# Nanobody contacts on the helical face of a CdiI immunity protein

An arginine projecting from a helix of the target was held, in the starting model, by three consecutive nanobody residues, one through a salt bridge and two through backbone hydrogen bonds. The site also included a hydrophobic patch and an acidic stretch. The target was a CdiI immunity protein domain-containing protein from Xanthomonadaceae.

Target sequence: MDHRAAILAKLASFDEPTAPLIDELRSMGWDWTGEPLLVLTAEHFLTVMDRFLSGRLTADQVEEWAENLEQREDVGFASGKEELLDEMLFFLANPSINYGITQESVSRLRQRLLEG

Starting nanobody: QVQLVESGGSLVQPGGSLRLSCAASGRPVIIIKMGWFRQAPGKEREFVAAIRLLSGTTNYADSAKGRFTLSRDNTKNTVYLQMNSLKPDDTAVYYCAAESLLEVPPEGSEYDYWGQGTQVTVSS

All structures were computed, and every binding outcome was inferred from them rather than measured. Residues are numbered sequentially along each chain, without an antibody numbering scheme.

## CDR3 and CDR1 at the hydrophobic patch

The first candidate carried L102F in CDR3, where the leucine lay against target Y99, S105 and L109. When it was introduced, predicted binding was essentially unchanged, and the starting design was retained. The phenylalanine kept those partners and added target F91 and R108, while contacts shifted at binder V29, I30 and V104. There seemed to be room for the ring, but little reward for it.

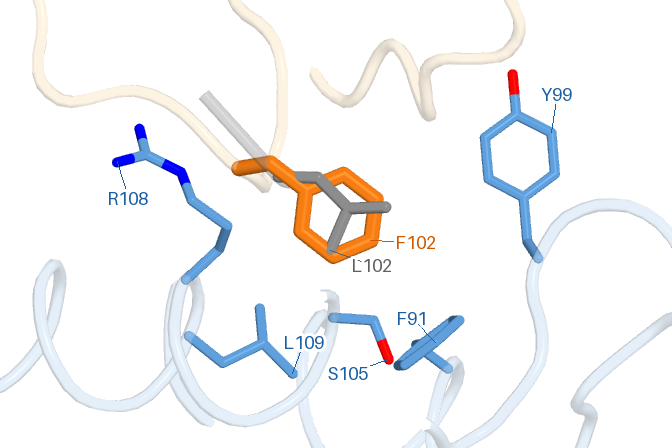
L102F with target F91, Y99, S105, R108 and L109, showing the old side chain in gray, the new one in orange and target residues in blue. Only one of the repeated predictions is pictured each time, with dashes for its possible hydrogen bonds; the text goes by what most predictions agree on, which may be fewer bonds.

L102F was next paired with V29P, replacing a CDR1 valine that touched target Y99. The pair was predicted to weaken binding greatly, and no reliable complex emerged. Since L102F alone had been neutral, suspicion fell on the proline, which may have distorted CDR1.

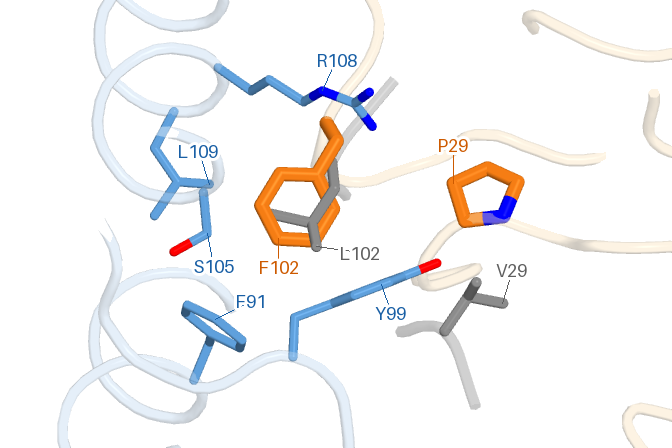
L102F and V29P with target F91, Y99, S105, R108 and L109.

I30L and I32R altered two CDR1 isoleucines that rested on target F91 and E87, respectively. Under this candidate, the modelled interaction was about the same, and neither substitution was kept. L30 still met F91, R32 formed a salt bridge with E87, and binder E103 gained a backbone hydrogen bond to target R112. However, R32 also lay near R112, so repulsion may have offset the gains.

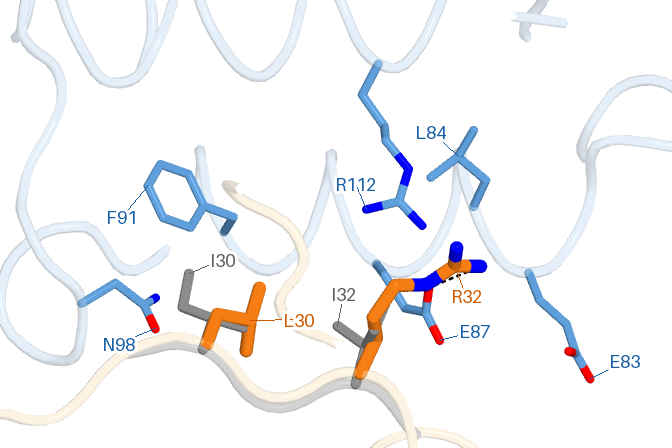
I30L and I32R with target E83, L84, E87, F91, N98 and R112.

Another candidate combined L102F with V104I, at a CDR3 valine in contact with target Q111. Evaluated computationally, the combination hurt binding and could not be placed with confidence. Enlarging two nearby side chains may have crowded the loop, although the effect of V104I alone was unknown.

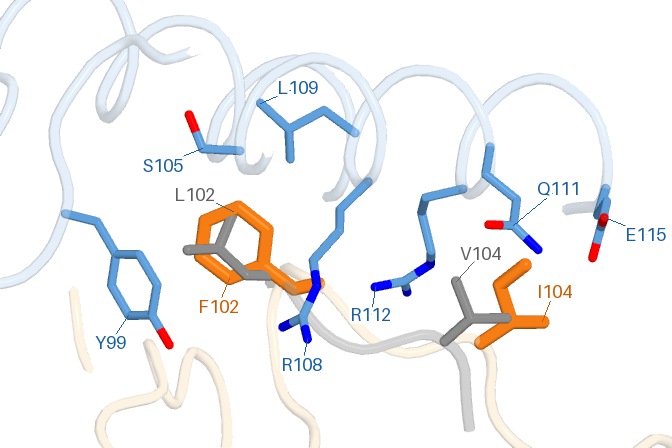
L102F and V104I with target Y99, S105, R108, L109, Q111, R112 and E115.

L102V shortened the leucine that reached target Y99, S105 and L109. When it was introduced into the best design so far, predicted binding fell sharply, leaving no dependable pose. Valine, which branches close to the backbone, probably could not span the surface that leucine and phenylalanine covered.

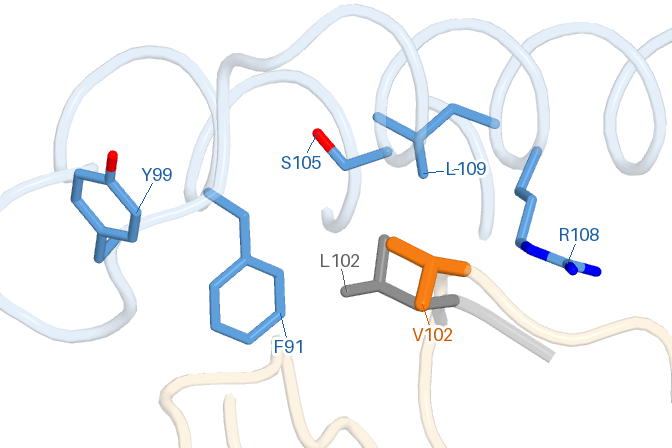
L102V with target F91, Y99, S105, R108 and L109.

## CDR1 and CDR2 along the acidic stretch

R27P replaced a CDR1 arginine hydrogen-bonded to target Y99, and the accompanying L54F enlarged a CDR2 leucine lying across target D86, E87 and F90. In the screen, they were predicted to weaken binding severely. The binding mode became uncertain, and a lost hydrogen bond, a constrained backbone or an oversized ring could each have contributed.

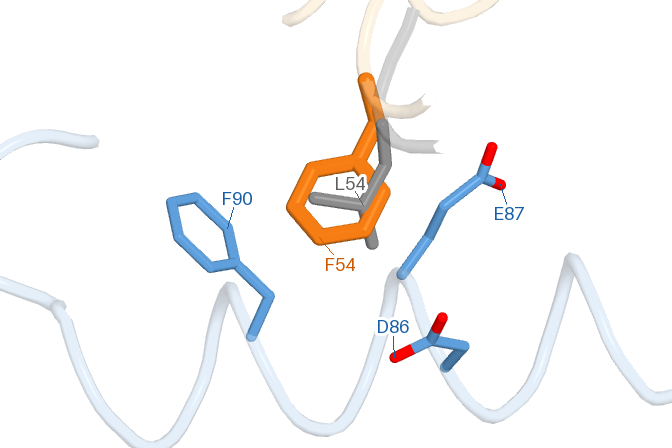
L54F with target D86, E87 and F90.

T57Y changed the CDR2 threonine that hydrogen-bonded to target E83. With this substitution, the modelled interaction was strongly disfavoured, and no convincing complex was found. A rigid aromatic ring probably could not present its hydroxyl to E83 from this position.

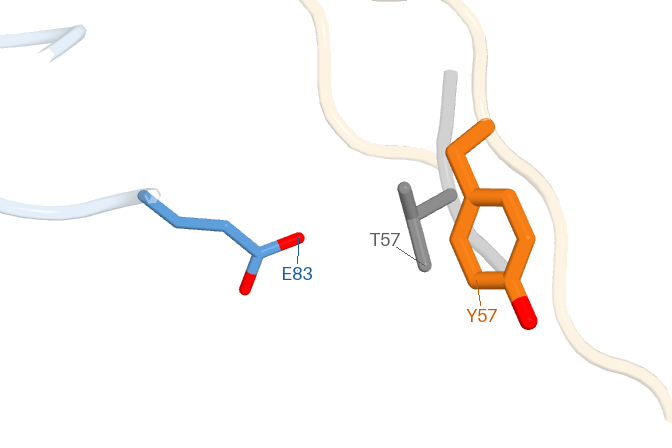
T57Y with target E83.

I32W and V104E together replaced the binder residues touching target E87 and Q111. On evaluation, they hurt predicted binding badly and gave no trustworthy pose. Tryptophan may have been too broad beside E87, or glutamate may have been repelled by target E115, but the two effects could not be separated.

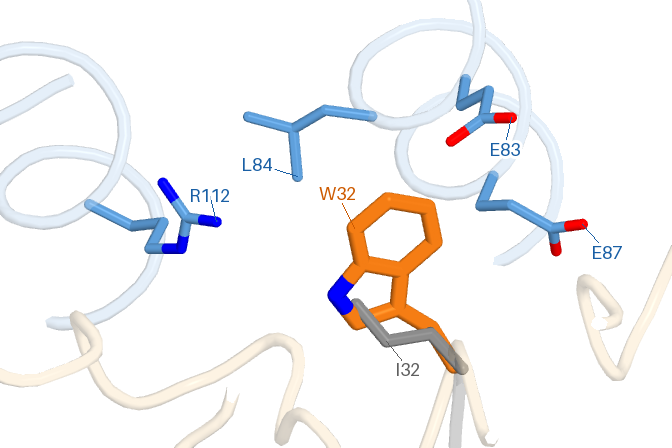
I32W with target E83, L84, E87 and R112.

## CDR3 around target L109 and R112

L102W put the largest aromatic side chain where leucine met target Y99, S105 and L109. Once it was introduced, computed binding was much weaker, and the nanobody had no well-defined placement. Together with the valine and phenylalanine results, this suggested a limited range of acceptable sizes.

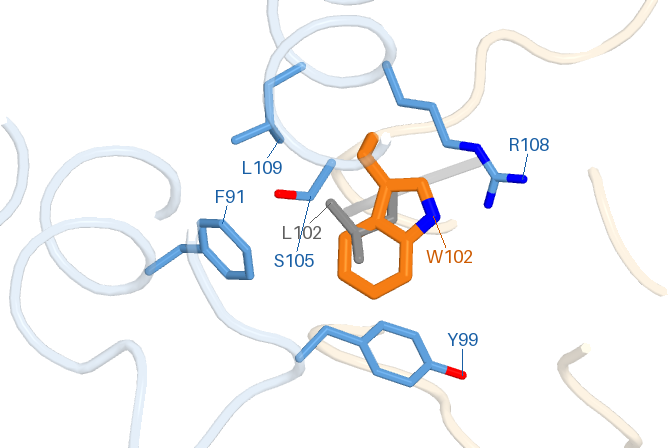
L102W with target F91, Y99, S105, R108 and L109.

E99Q neutralised the CDR3 glutamate that formed a salt bridge with target R112, the arginine also held by the backbones of binder S100 and L101. It was predicted to weaken binding greatly, with no reliable structure to inspect. Because glutamine nearly preserves the shape of glutamate, the charge was probably what mattered.

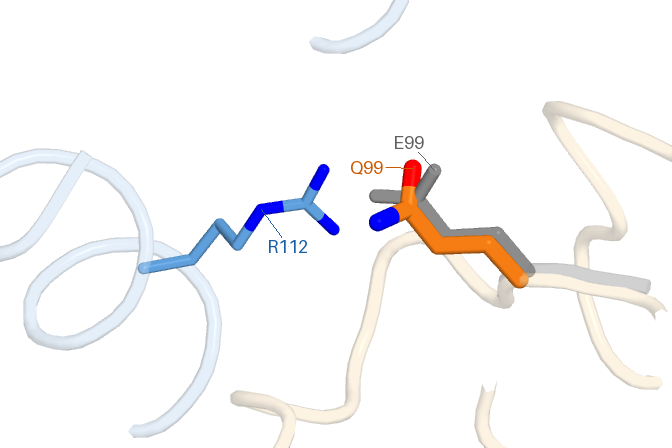
E99Q with target R112.

## CDR2 at target E83, and the CDR3 flank

R52N shortened a CDR2 arginine that lay against target E83 and formed a salt bridge with E87. Under this candidate, interaction was predicted to be heavily disfavoured, and the pose was uncertain. Asparagine presumably lacked both the reach and the positive charge suited to these glutamates.

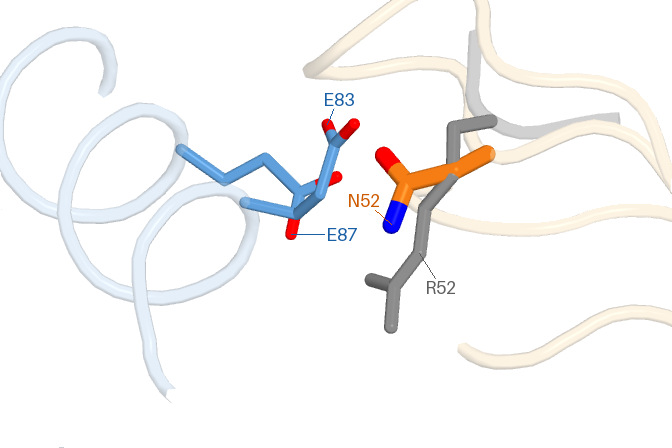
R52N, laid onto the earlier design's pose, with target E83 and E87.

T57R and V104I replaced the threonine bonded to target E83 and the valine touching target Q111. Evaluated together, they helped predicted binding, and this candidate became the best design so far. R57 made a salt bridge with E83 in place of the hydrogen bond, while I104 stayed against Q111. A flexible cation beside the acidic stretch offered a plausible explanation, though neither substitution was tested alone.

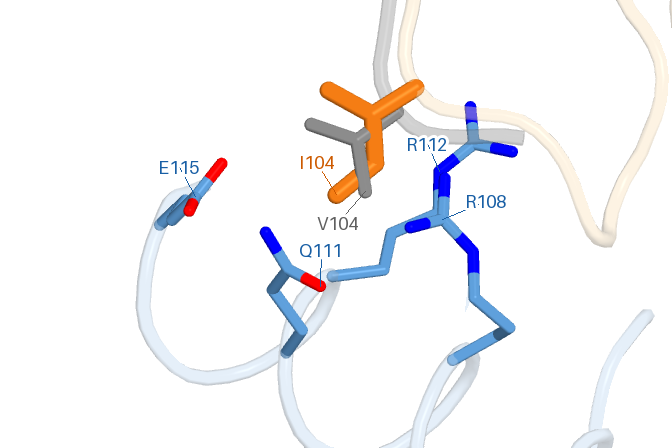
V104I with target R108, Q111, R112 and E115.

On that background, R57I removed the arginine paired with target E83, and L102W replaced a leucine that touched target Y99, S105 and L109 and made a backbone hydrogen bond to R108. When both were introduced, predicted binding dropped steeply, and no credible complex remained. L102W had already been damaging alone, so the cost of losing the salt bridge could not be judged.

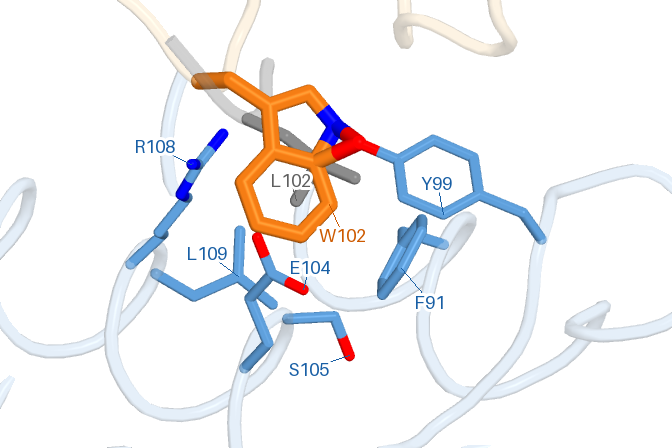
L102W with target F91, Y99, E104, S105, R108 and L109.

## The helix bearing target E87, F90 and F91

I32D placed an aspartate where the CDR1 isoleucine rested on target E87. The screen predicted far weaker binding than for the best design so far, without a settled pose. Repulsion from E87 was the likely cause, consistent with the earlier tolerance of arginine here.

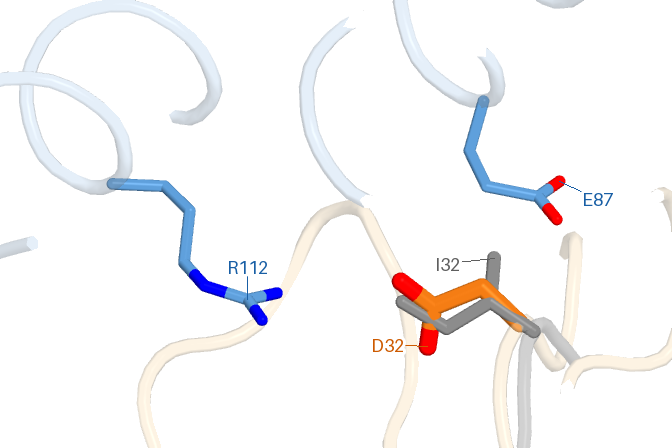
I32D with target E87 and R112.

L54D exchanged the CDR2 leucine spanning target D86, E87 and F90 for aspartate. Under this candidate, the computed interaction was strongly disfavoured and its geometry unresolved. The substitution probably sacrificed hydrophobic contact with F90 while bringing a negative charge up to two others.

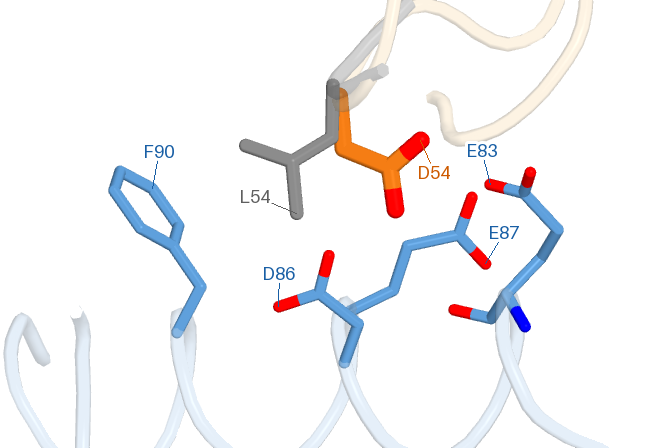
L54D, laid onto the earlier design's pose, with target E83, D86, E87 and F90.

I30F introduced a ring at the CDR1 isoleucine that touched target F91. On evaluation, it helped predicted binding and was carried forward. F30 contacted target F90 and N98 as well as F91. Elsewhere, binder P28 moved from target N98 to Y99, binder L102 gained contact with F91, and binder E103 formed a salt bridge with target R108. The ring seemed to cover the aromatic pair more fully than isoleucine or leucine, each of which had reached only F91.

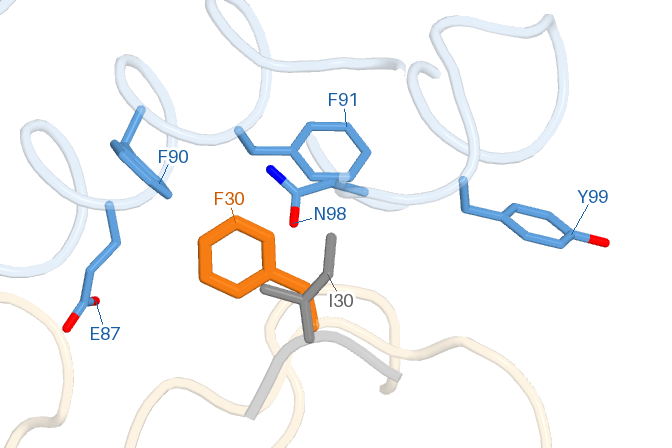
I30F with target E87, F90, F91, N98 and Y99.

## The interface as a whole

The best design overall carried I30F, T57R and V104I. Its predicted binding was far better than that of the starting nanobody, although confidence in the modelled interface was only moderate.

Final sequence: QVQLVESGGSLVQPGGSLRLSCAASGRPVFIIKMGWFRQAPGKEREFVAAIRLLSGRTNYADSAKGRFTLSRDNTKNTVYLQMNSLKPDDTAVYYCAAESLLEIPPEGSEYDYWGQGTQVTVSS

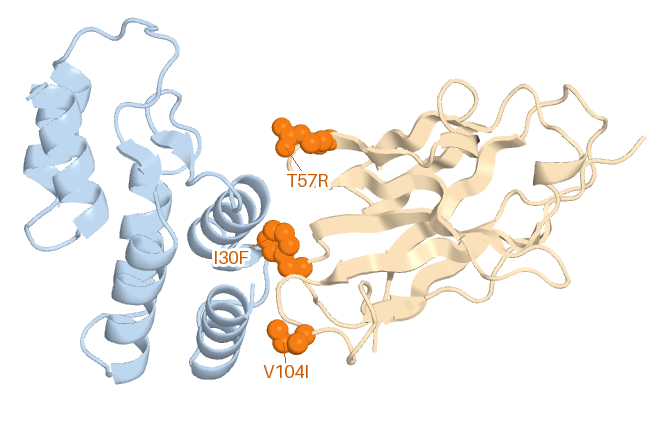
The whole final complex, with the target in pale blue, the binder in pale orange and the side chains changed by I30F, T57R and V104I as orange spheres.

The predictions favoured a hydrophobic centre with complementary charges on either side. At the centre, they preferred phenylalanine at binder position 30, against target F90 and F91, and leucine or phenylalanine at 102, against target L109. Binder L101, which was never varied, covered target M88, F91 and L109.

Along the acidic stretch, the favoured binder had arginines at 52 and 57 for target E87 and E83, with leucine at 54 and isoleucine at 32, where arginine also appeared tolerable. On the basic side, it had glutamate at 99 for target R112, supported by E103 at target R108 and an aliphatic residue at 104 beside target Q111.

The predictions argued against acidic residues at binder positions 32 and 54, loss of charge at 52 or 99, tyrosine at 57, and valine or tryptophan at 102. New prolines in CDR1 were also suspect, though they were tested only alongside other substitutions.